The binder covered a patch of helices and loops, part greasy and part polar, on a DUF952 domain-containing protein from Actinomycetes. All structures and binding outcomes here were predicted by computation, and none came from an assay.

The target sequence: MIYHLAEPADWEQAHDSGAYDSSTRGIRLEQQGFIHACKDHDQLKRVAQTIYADKPQLLLLTMDEEKLEAAGLEVRYEPGDSRDPNSEVFPHIYGGAIPLDLIECERYQA

The starting nanobody, numbered sequentially along its chain: QVQLVESGGGLVQPGRSLRLSCAASGYFFYFVPMAWYRQAPGKQRELVASITDNGYTEYADSVKGRFTISRDNGKNTVYLQMNSLKPEDTAVYYCNVNAGLYWGQGTQVTVSS

Here is the predicted structure of the unmutated complex.
């Protein structure tokens, strides 16, 4: 299982289009080339406390890597800083927007 | 925890150029976007330009072709090269990091003949 923090507005937009295409706060999939994700709850918590420090309401998106790959998406575990190979490794979801039926959505509780 | 210091503003004649700099210090994820906003008297703050860590840029229509945003990730610094300045570019320019989370104090740009 891999995780993603979503803003409610981005999740609502995904219902209109049928697929989720936000990479992380302020960055769309088309800008980044992949969707940022977290490998575990420790990464998830740090992202919530830093990138989203001023956001009181977030959604937790949970995805099965095997189901993502079966649908033609690719999960790569890459250094978070592409210019520092020693930086913390994060899962990145390549291949396009994520169909909503591959995503379990719930309210994020810190 | 994050501090942003803008510099490079001033008074210039129309048609001239300025280069703004914003140095960021403190902890933040390197992959967060950086941007310049501006606010003229009596108007709302508006996005001028934004840039991602991998170099994807966006510009307001009013500045396309005249302004260029760039960043030096090694120095945590974002720049705005402003060419062919017009009186309508007169505003306080604000540095922004992490899509609205961190803001600088602003630097005044005045374009007047």
């Amino acid at each position: 299982m891999i995780y993603h923090l979503a803003e409610p507005a981005d999740w609502e937009q995904a219902h209109d289009s049928g697929a989720y295409d936000s990479s992380t706060r302020g960055i769309r999939l088309e800008q980044q080339g992949f969707i940022h994700a977290c490998k575990d709850h420790d990464q998830l918590k740090r992202v919530a406390q830093t990138i989203y420090a001023d956001k009181p309401q977030l959604l937790l998106l949970t995805m099965d890597e095997e189901k993502l790959e079966a649908a033609g998406l690719e999960v790569r575990y890459e250094p978070g800083d592409s210019r520092d190979p020693n930086s913390e490794v994060f899962p990145h979801i390549y291949g396009g927007a994520i169909p909503l039926d591959l995503i379990e959505c719930e309210r994020y509780q810190a | 925890q994050v501090q942003l210091v803008e510099s490079g503003g001033g008074l210039v004649q129309p048609g001239r150029s300025l280069r703004l700099s914003c140095a960021a210090s403190g902890y933040f994820f390197y992959f967060v976007p950086m941007a310049w906003y501006r606010q003229a008297p009596g108007k709302q703050r508006e996005l001028v330009a934004s840039i991602t860590d991998n170099g994807y840029t966006e510009y307001a229509d009013s500045v396309k072709g005249r302004f260029t945003i760039s960043r030096d990730n090694g120095k945590n610094t974002v720049y705005l090269q402003m060419n062919s300045l017009k009186p309508e570019d007169t505003a306080v320019y604000y540095c922004n990091v992490n899509a609205g989370l961190y803001w600088g104090q602003g630097t005044q740009v005045t374009v007047s003949s």

At the outset, the binder's CDR1 laid F29 and F31 against target I51 and its surroundings. CDR2 reached target Q31 through Y56, and CDR3 hydrogen-bonded to target R25 and I51. Each variant was compared with the baseline, the best design up to that point.

We began with F31M/Y56R/G100L, and the predicted consequence for complex formation was a large loss. Binder F31 had rested against target T24, H36 and I51, Y56 against Q31, and G100 had grazed R25. The variant found no reliable placement, so the cost of removing two aromatic rings could not be separated from that of filling out a glycine.

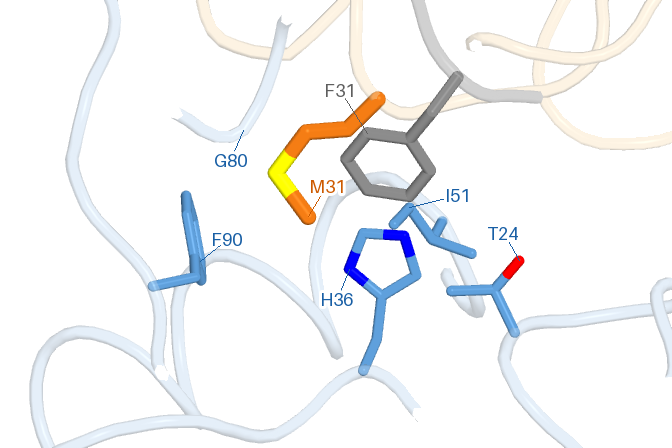
F31M beside target T24, H36, I51, G80 and F90, with the old side chain gray, the new one orange and target residues blue. These views use one predicted model apiece and draw its polar contacts as dashes; the description keeps to bonds found in a majority of the models.

The effect of T52E/Y56L/A99M on predicted binding was a steep reduction. Binder T52 had sat near target I27 and Q31, Y56 on Q31, and A99 against R25, sharing a backbone hydrogen bond. Added charge or bulk may have fitted poorly, but the complex was too uncertain to tell.

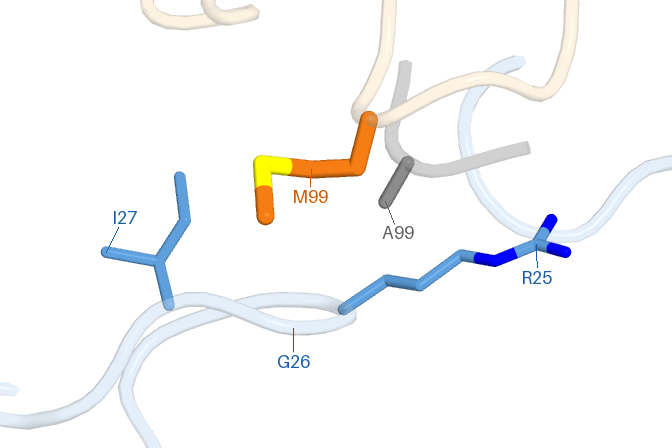
A99M with target R25, G26 and I27.

The computed affinity of T52I came out far ahead. Where threonine had only brushed target I27 and Q31, isoleucine settled against both and reached Q32, while binder Y30 picked up target R83. Isoleucine keeps threonine's branched shape but trades the hydroxyl for more hydrocarbon, which probably filled this space better. This became the baseline.

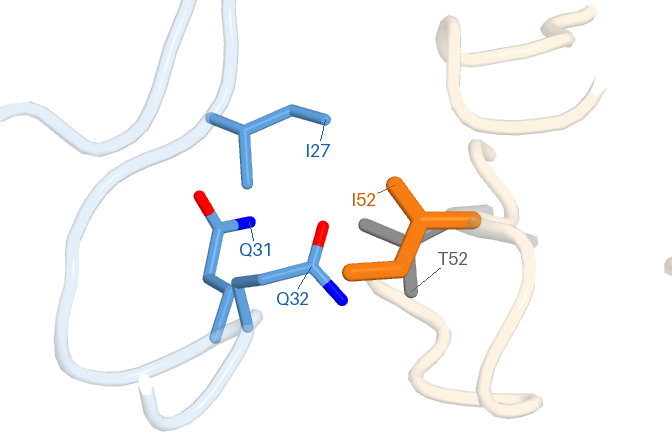
T52I with target I27, Q31 and Q32.

With P33W, predicted affinity was greatly diminished. Tryptophan touched target I27 as proline had, but binder F31 left target T24 and H36, and Y30 left R83. Replacing a compact, rigid residue with a bulky one seemed to unsettle the surrounding CDR1.

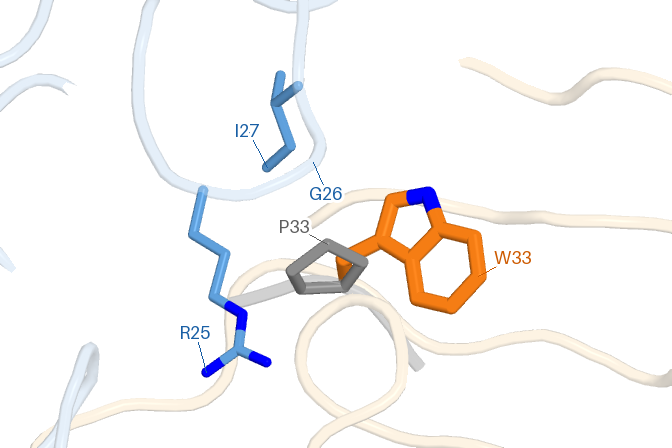
P33W with target R25, G26 and I27.

For F31W/V32L/D53M, the predicted consequence was a heavy loss. Binder F31 and V32 had both leaned on target I51, and D53 had hydrogen-bonded to Q32. Two side chains grew and a polar one turned greasy, but without a dependable modelled complex no single change could be blamed.

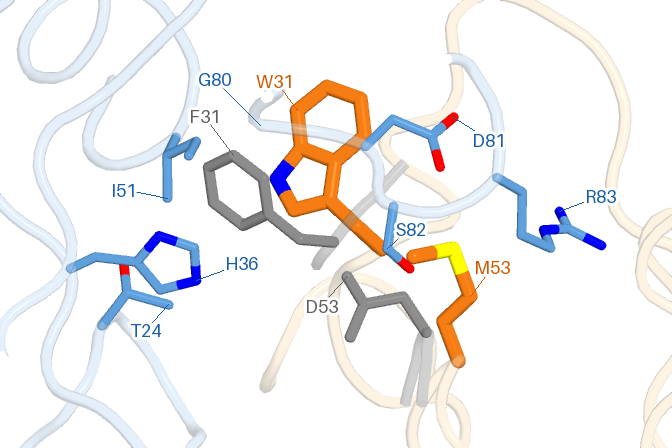
F31W and D53M with target T24, H36, I51 and G80 through R83.

The effect of I52F on computed binding was a sharp reduction. The ring kept target I27 and Q31 but lost Q32. Binder Y30 and N73 slipped off target R83, and binder R71 drew near that like charge. Hydrophobicity alone was evidently not enough, and isoleucine's shape probably mattered.

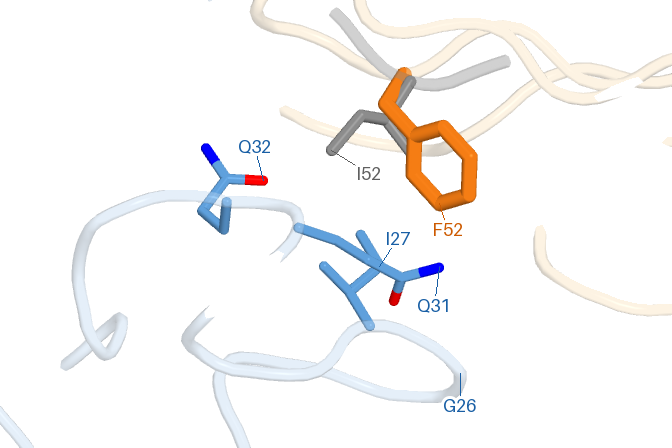
I52F with target G26, I27, Q31 and Q32.

The predicted affinity of Y30Q/I52L/L101Q fell far behind. Binder Y30 had lain against target D81 and R83, I52 against I27, Q31 and Q32, and L101 against D54. No trustworthy arrangement emerged, so the modest move to leucine could not be judged apart from the two glutamines.

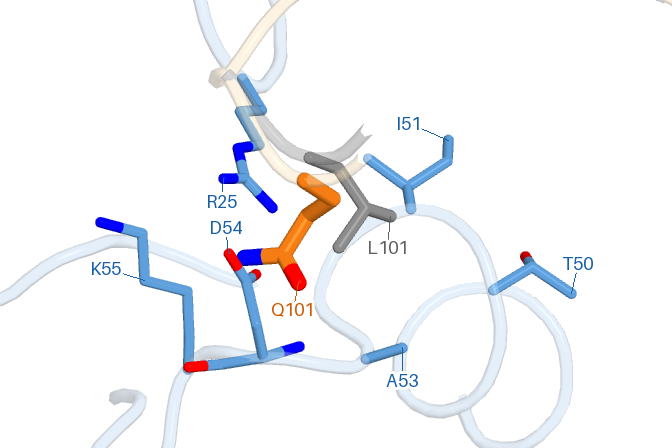
L101Q, overlaid on the earlier design's pose, with target R25, T50, I51, A53, D54 and K55.

With Y27W/Y30G/F31W, predicted affinity improved. In the binder, W27 met target T50, where the tyrosine no longer had a steady partner. G30 traded side-chain contact with target D81 and R83 for a backbone hydrogen bond to R83. W31 kept target H36 and I51, gave up T24 and reached G80 and F90, while binder D53 added hydrogen bonds to target S82.

Glycine may have made room for the neighboring tryptophan, which had fared poorly alongside V32L/D53M, though no variant isolated any of these changes. All three joined I52 in the baseline.

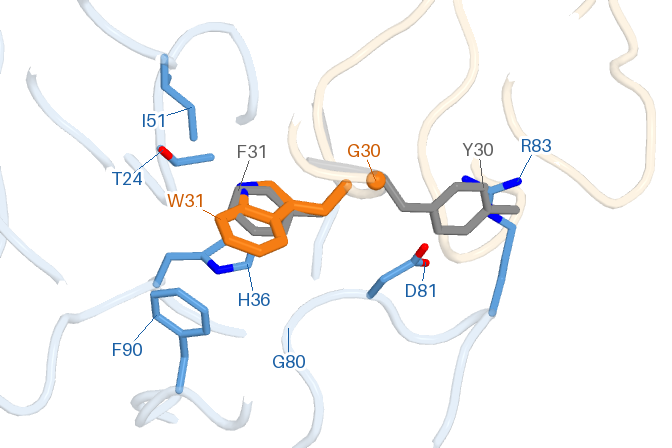
F31W and Y30G with target T24, H36, I51, G80, D81, R83 and F90.

F29I/D53T/Y56P brought a large predicted loss in complex formation. Binder F29 had spanned target V47, T50, I51 and F90, D53 had hydrogen-bonded to Q32 and S82, and Y56 had covered Q31. Disturbing these together may have removed too much support, although the variant's placement was too doubtful to show it.

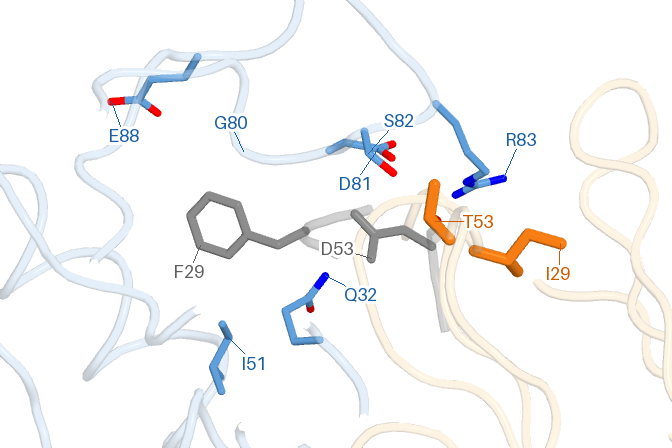
D53T and F29I, overlaid on the earlier design's pose, with target Q32, I51, G80 through R83 and E88.

The effect of W27N/D53Y/G100H on modelled binding was a major reduction. Binder N27 hardly reached target T50, and H100, like glycine, only skimmed R25. Y53 lay against target Q32, D81 and S82 and bonded to R83 through its backbone, but lost aspartate's hydrogen bonds. Binder W31 also left target F90. Removing the like charge near D81 apparently did not compensate.

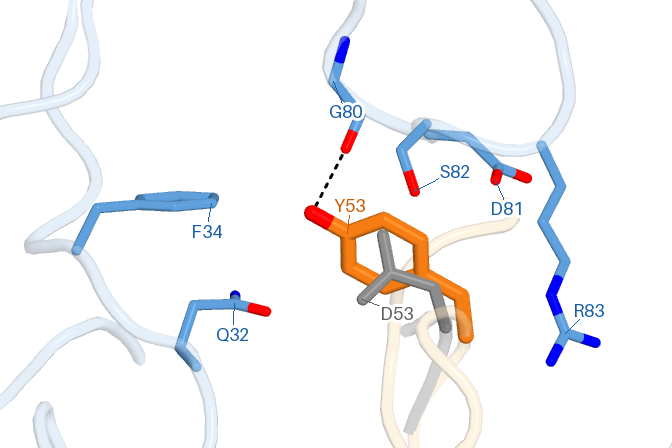
D53Y with target Q32, F34 and G80 through R83.

The computed affinity of Y56N came out far behind. Tyrosine had rested on target Q31, whereas asparagine hydrogen-bonded to its backbone, and binder P33 lost target G26. The ring's broad contact seemed to be worth more than the new bond.

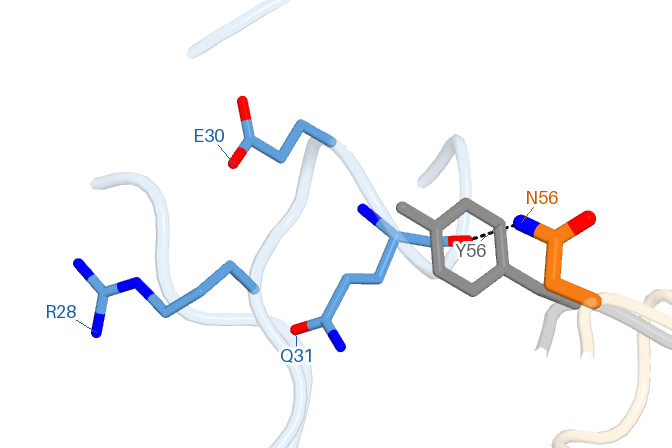
Y56N with target R28, E30 and Q31.

With G30Y/W31F/P33K, predicted affinity was much diminished. Binder Y30 lost the backbone bond to target R83 and lay against G80, D81 and F90, while F31 kept only I51. K33 still touched target I27 and hydrogen-bonded to the G26 backbone, but binder F29 left target V47 and F90. CDR1 appeared to sit less snugly, whether through the two reversions, the lysine or both.

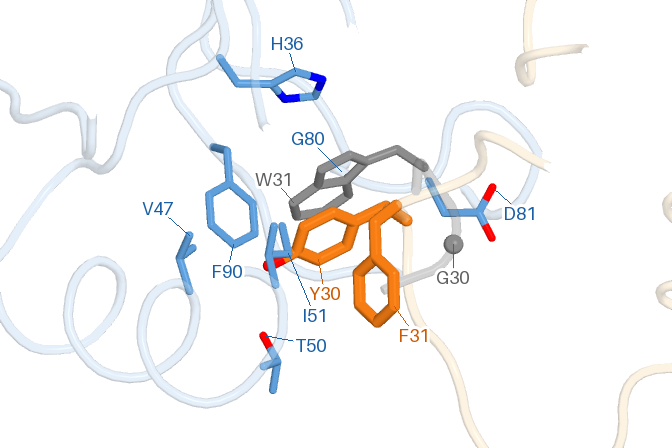
W31F and G30Y with target H36, V47, T50, I51, G80, D81 and F90.

For G30P/I52H/N98R, the predicted consequence was a severe loss. Binder G30 had bonded to target R83, I52 had nestled by I27, and N98 had hydrogen-bonded to R25 and I51. Proline restricts the backbone, histidine adds polarity and arginine needs room, so each was a plausible cause, but no credible complex emerged to decide among them.

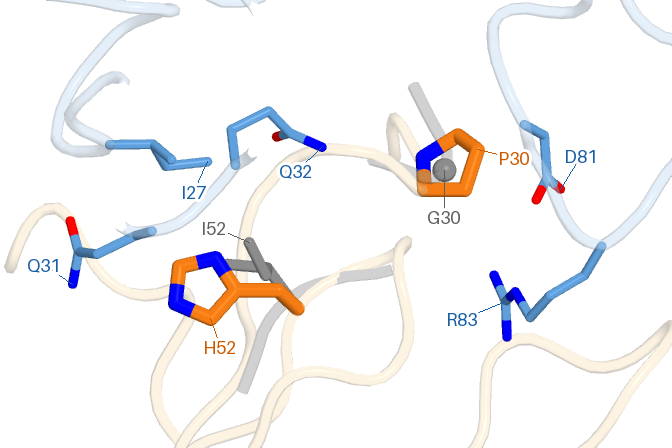
I52H and G30P with target I27, Q31, Q32, D81 and R83.

The effect of N54T on predicted binding was a reduction, though not a drastic one. The binder's asparagine had hydrogen-bonded to the backbone of target Q31 and Q32, while threonine merely brushed them and S82. Its shorter side chain probably could not stand in for the amide.

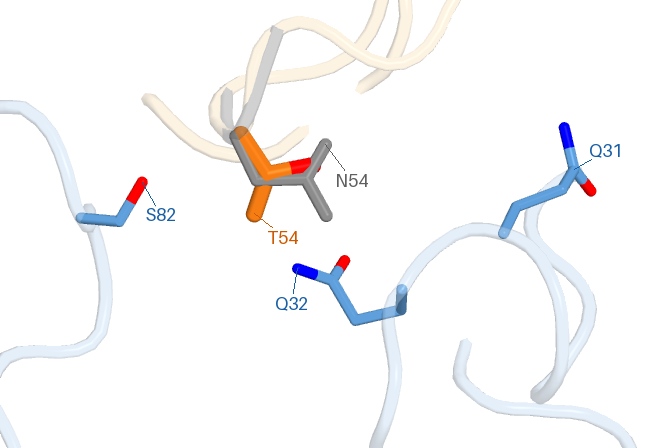
N54T with target Q31, Q32 and S82.

The modelled affinity of G30R/W31L/Y56L came out well behind, by a large margin. The variant replaced the glycine bonded to target R83, the tryptophan among H36, I51, G80 and F90, and the tyrosine on Q31. An arginine near R83 might have been repelled, and leucines offer less surface, but the binder's position remained unresolved.

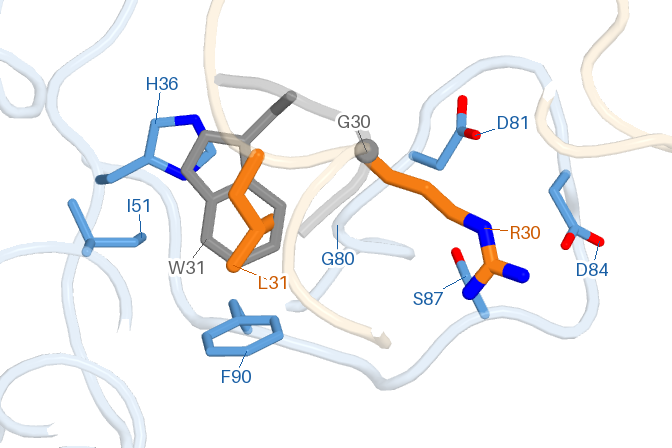
W31L and G30R with target H36, I51, G80, D81, D84, S87 and F90.

With Y56V, predicted affinity was greatly diminished. Valine scarcely reached target Q31. Farther off, binder F29 left target V47, T50 and I51, while W27 gained R46, V47 and F90. As with asparagine, a smaller residue seemed unable to replace the ring, though the contacts did not explain the distant rearrangement.

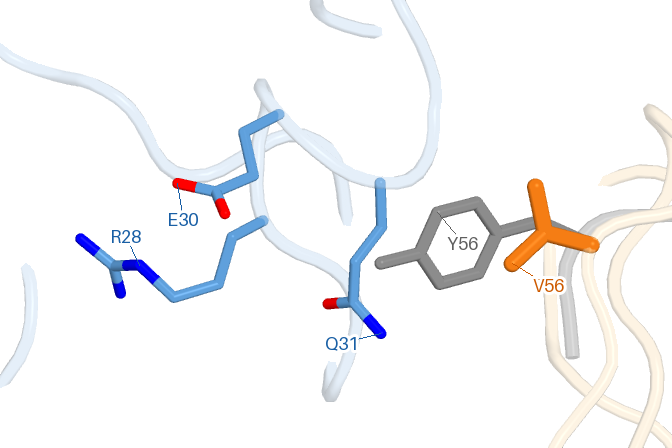
Y56V with target R28, E30 and Q31.

The best design overall carried Y27W/Y30G/F31W/T52I. It was predicted to bind far better than the start, with a confidently modelled interface.

Its sequence: QVQLVESGGGLVQPGRSLRLSCAASGWFFGWVPMAWYRQAPGKQRELVASIIDNGYTEYADSVKGRFTISRDNGKNTVYLQMNSLKPEDTAVYYCNVNAGLYWGQGTQVTVSS

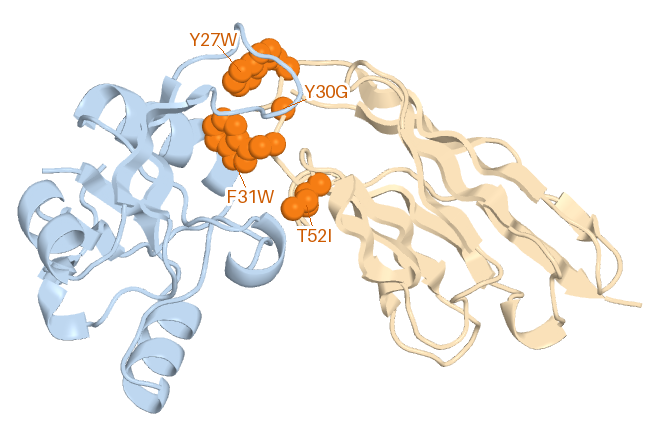
The final complex, target pale blue and binder pale orange, with side chains that differ from the start shown as orange spheres.

So what did this target want? The predictions favored an aromatic CDR1 over the target's V47, T50, I51 and F90, with binder W27, F29 and W31, plus a glycine at 30 whose backbone bonded to target R83. That support was for the combination, not for each residue separately. In CDR2 they favored a branched hydrophobe, I52, beside target I27, the amide of N54 for the backbone of target Q31 and Q32, and the ring of Y56 on Q31. Binder D53, N98 and A99 supplied further hydrogen bonds, although none was changed alone.

The predictions argued against a bulky replacement for binder P33, phenylalanine at 52, threonine at 54 and small side chains at 56. They also warned against trading a well-fitted contact for a hydrogen bond, since a new bond did not guarantee a better complex.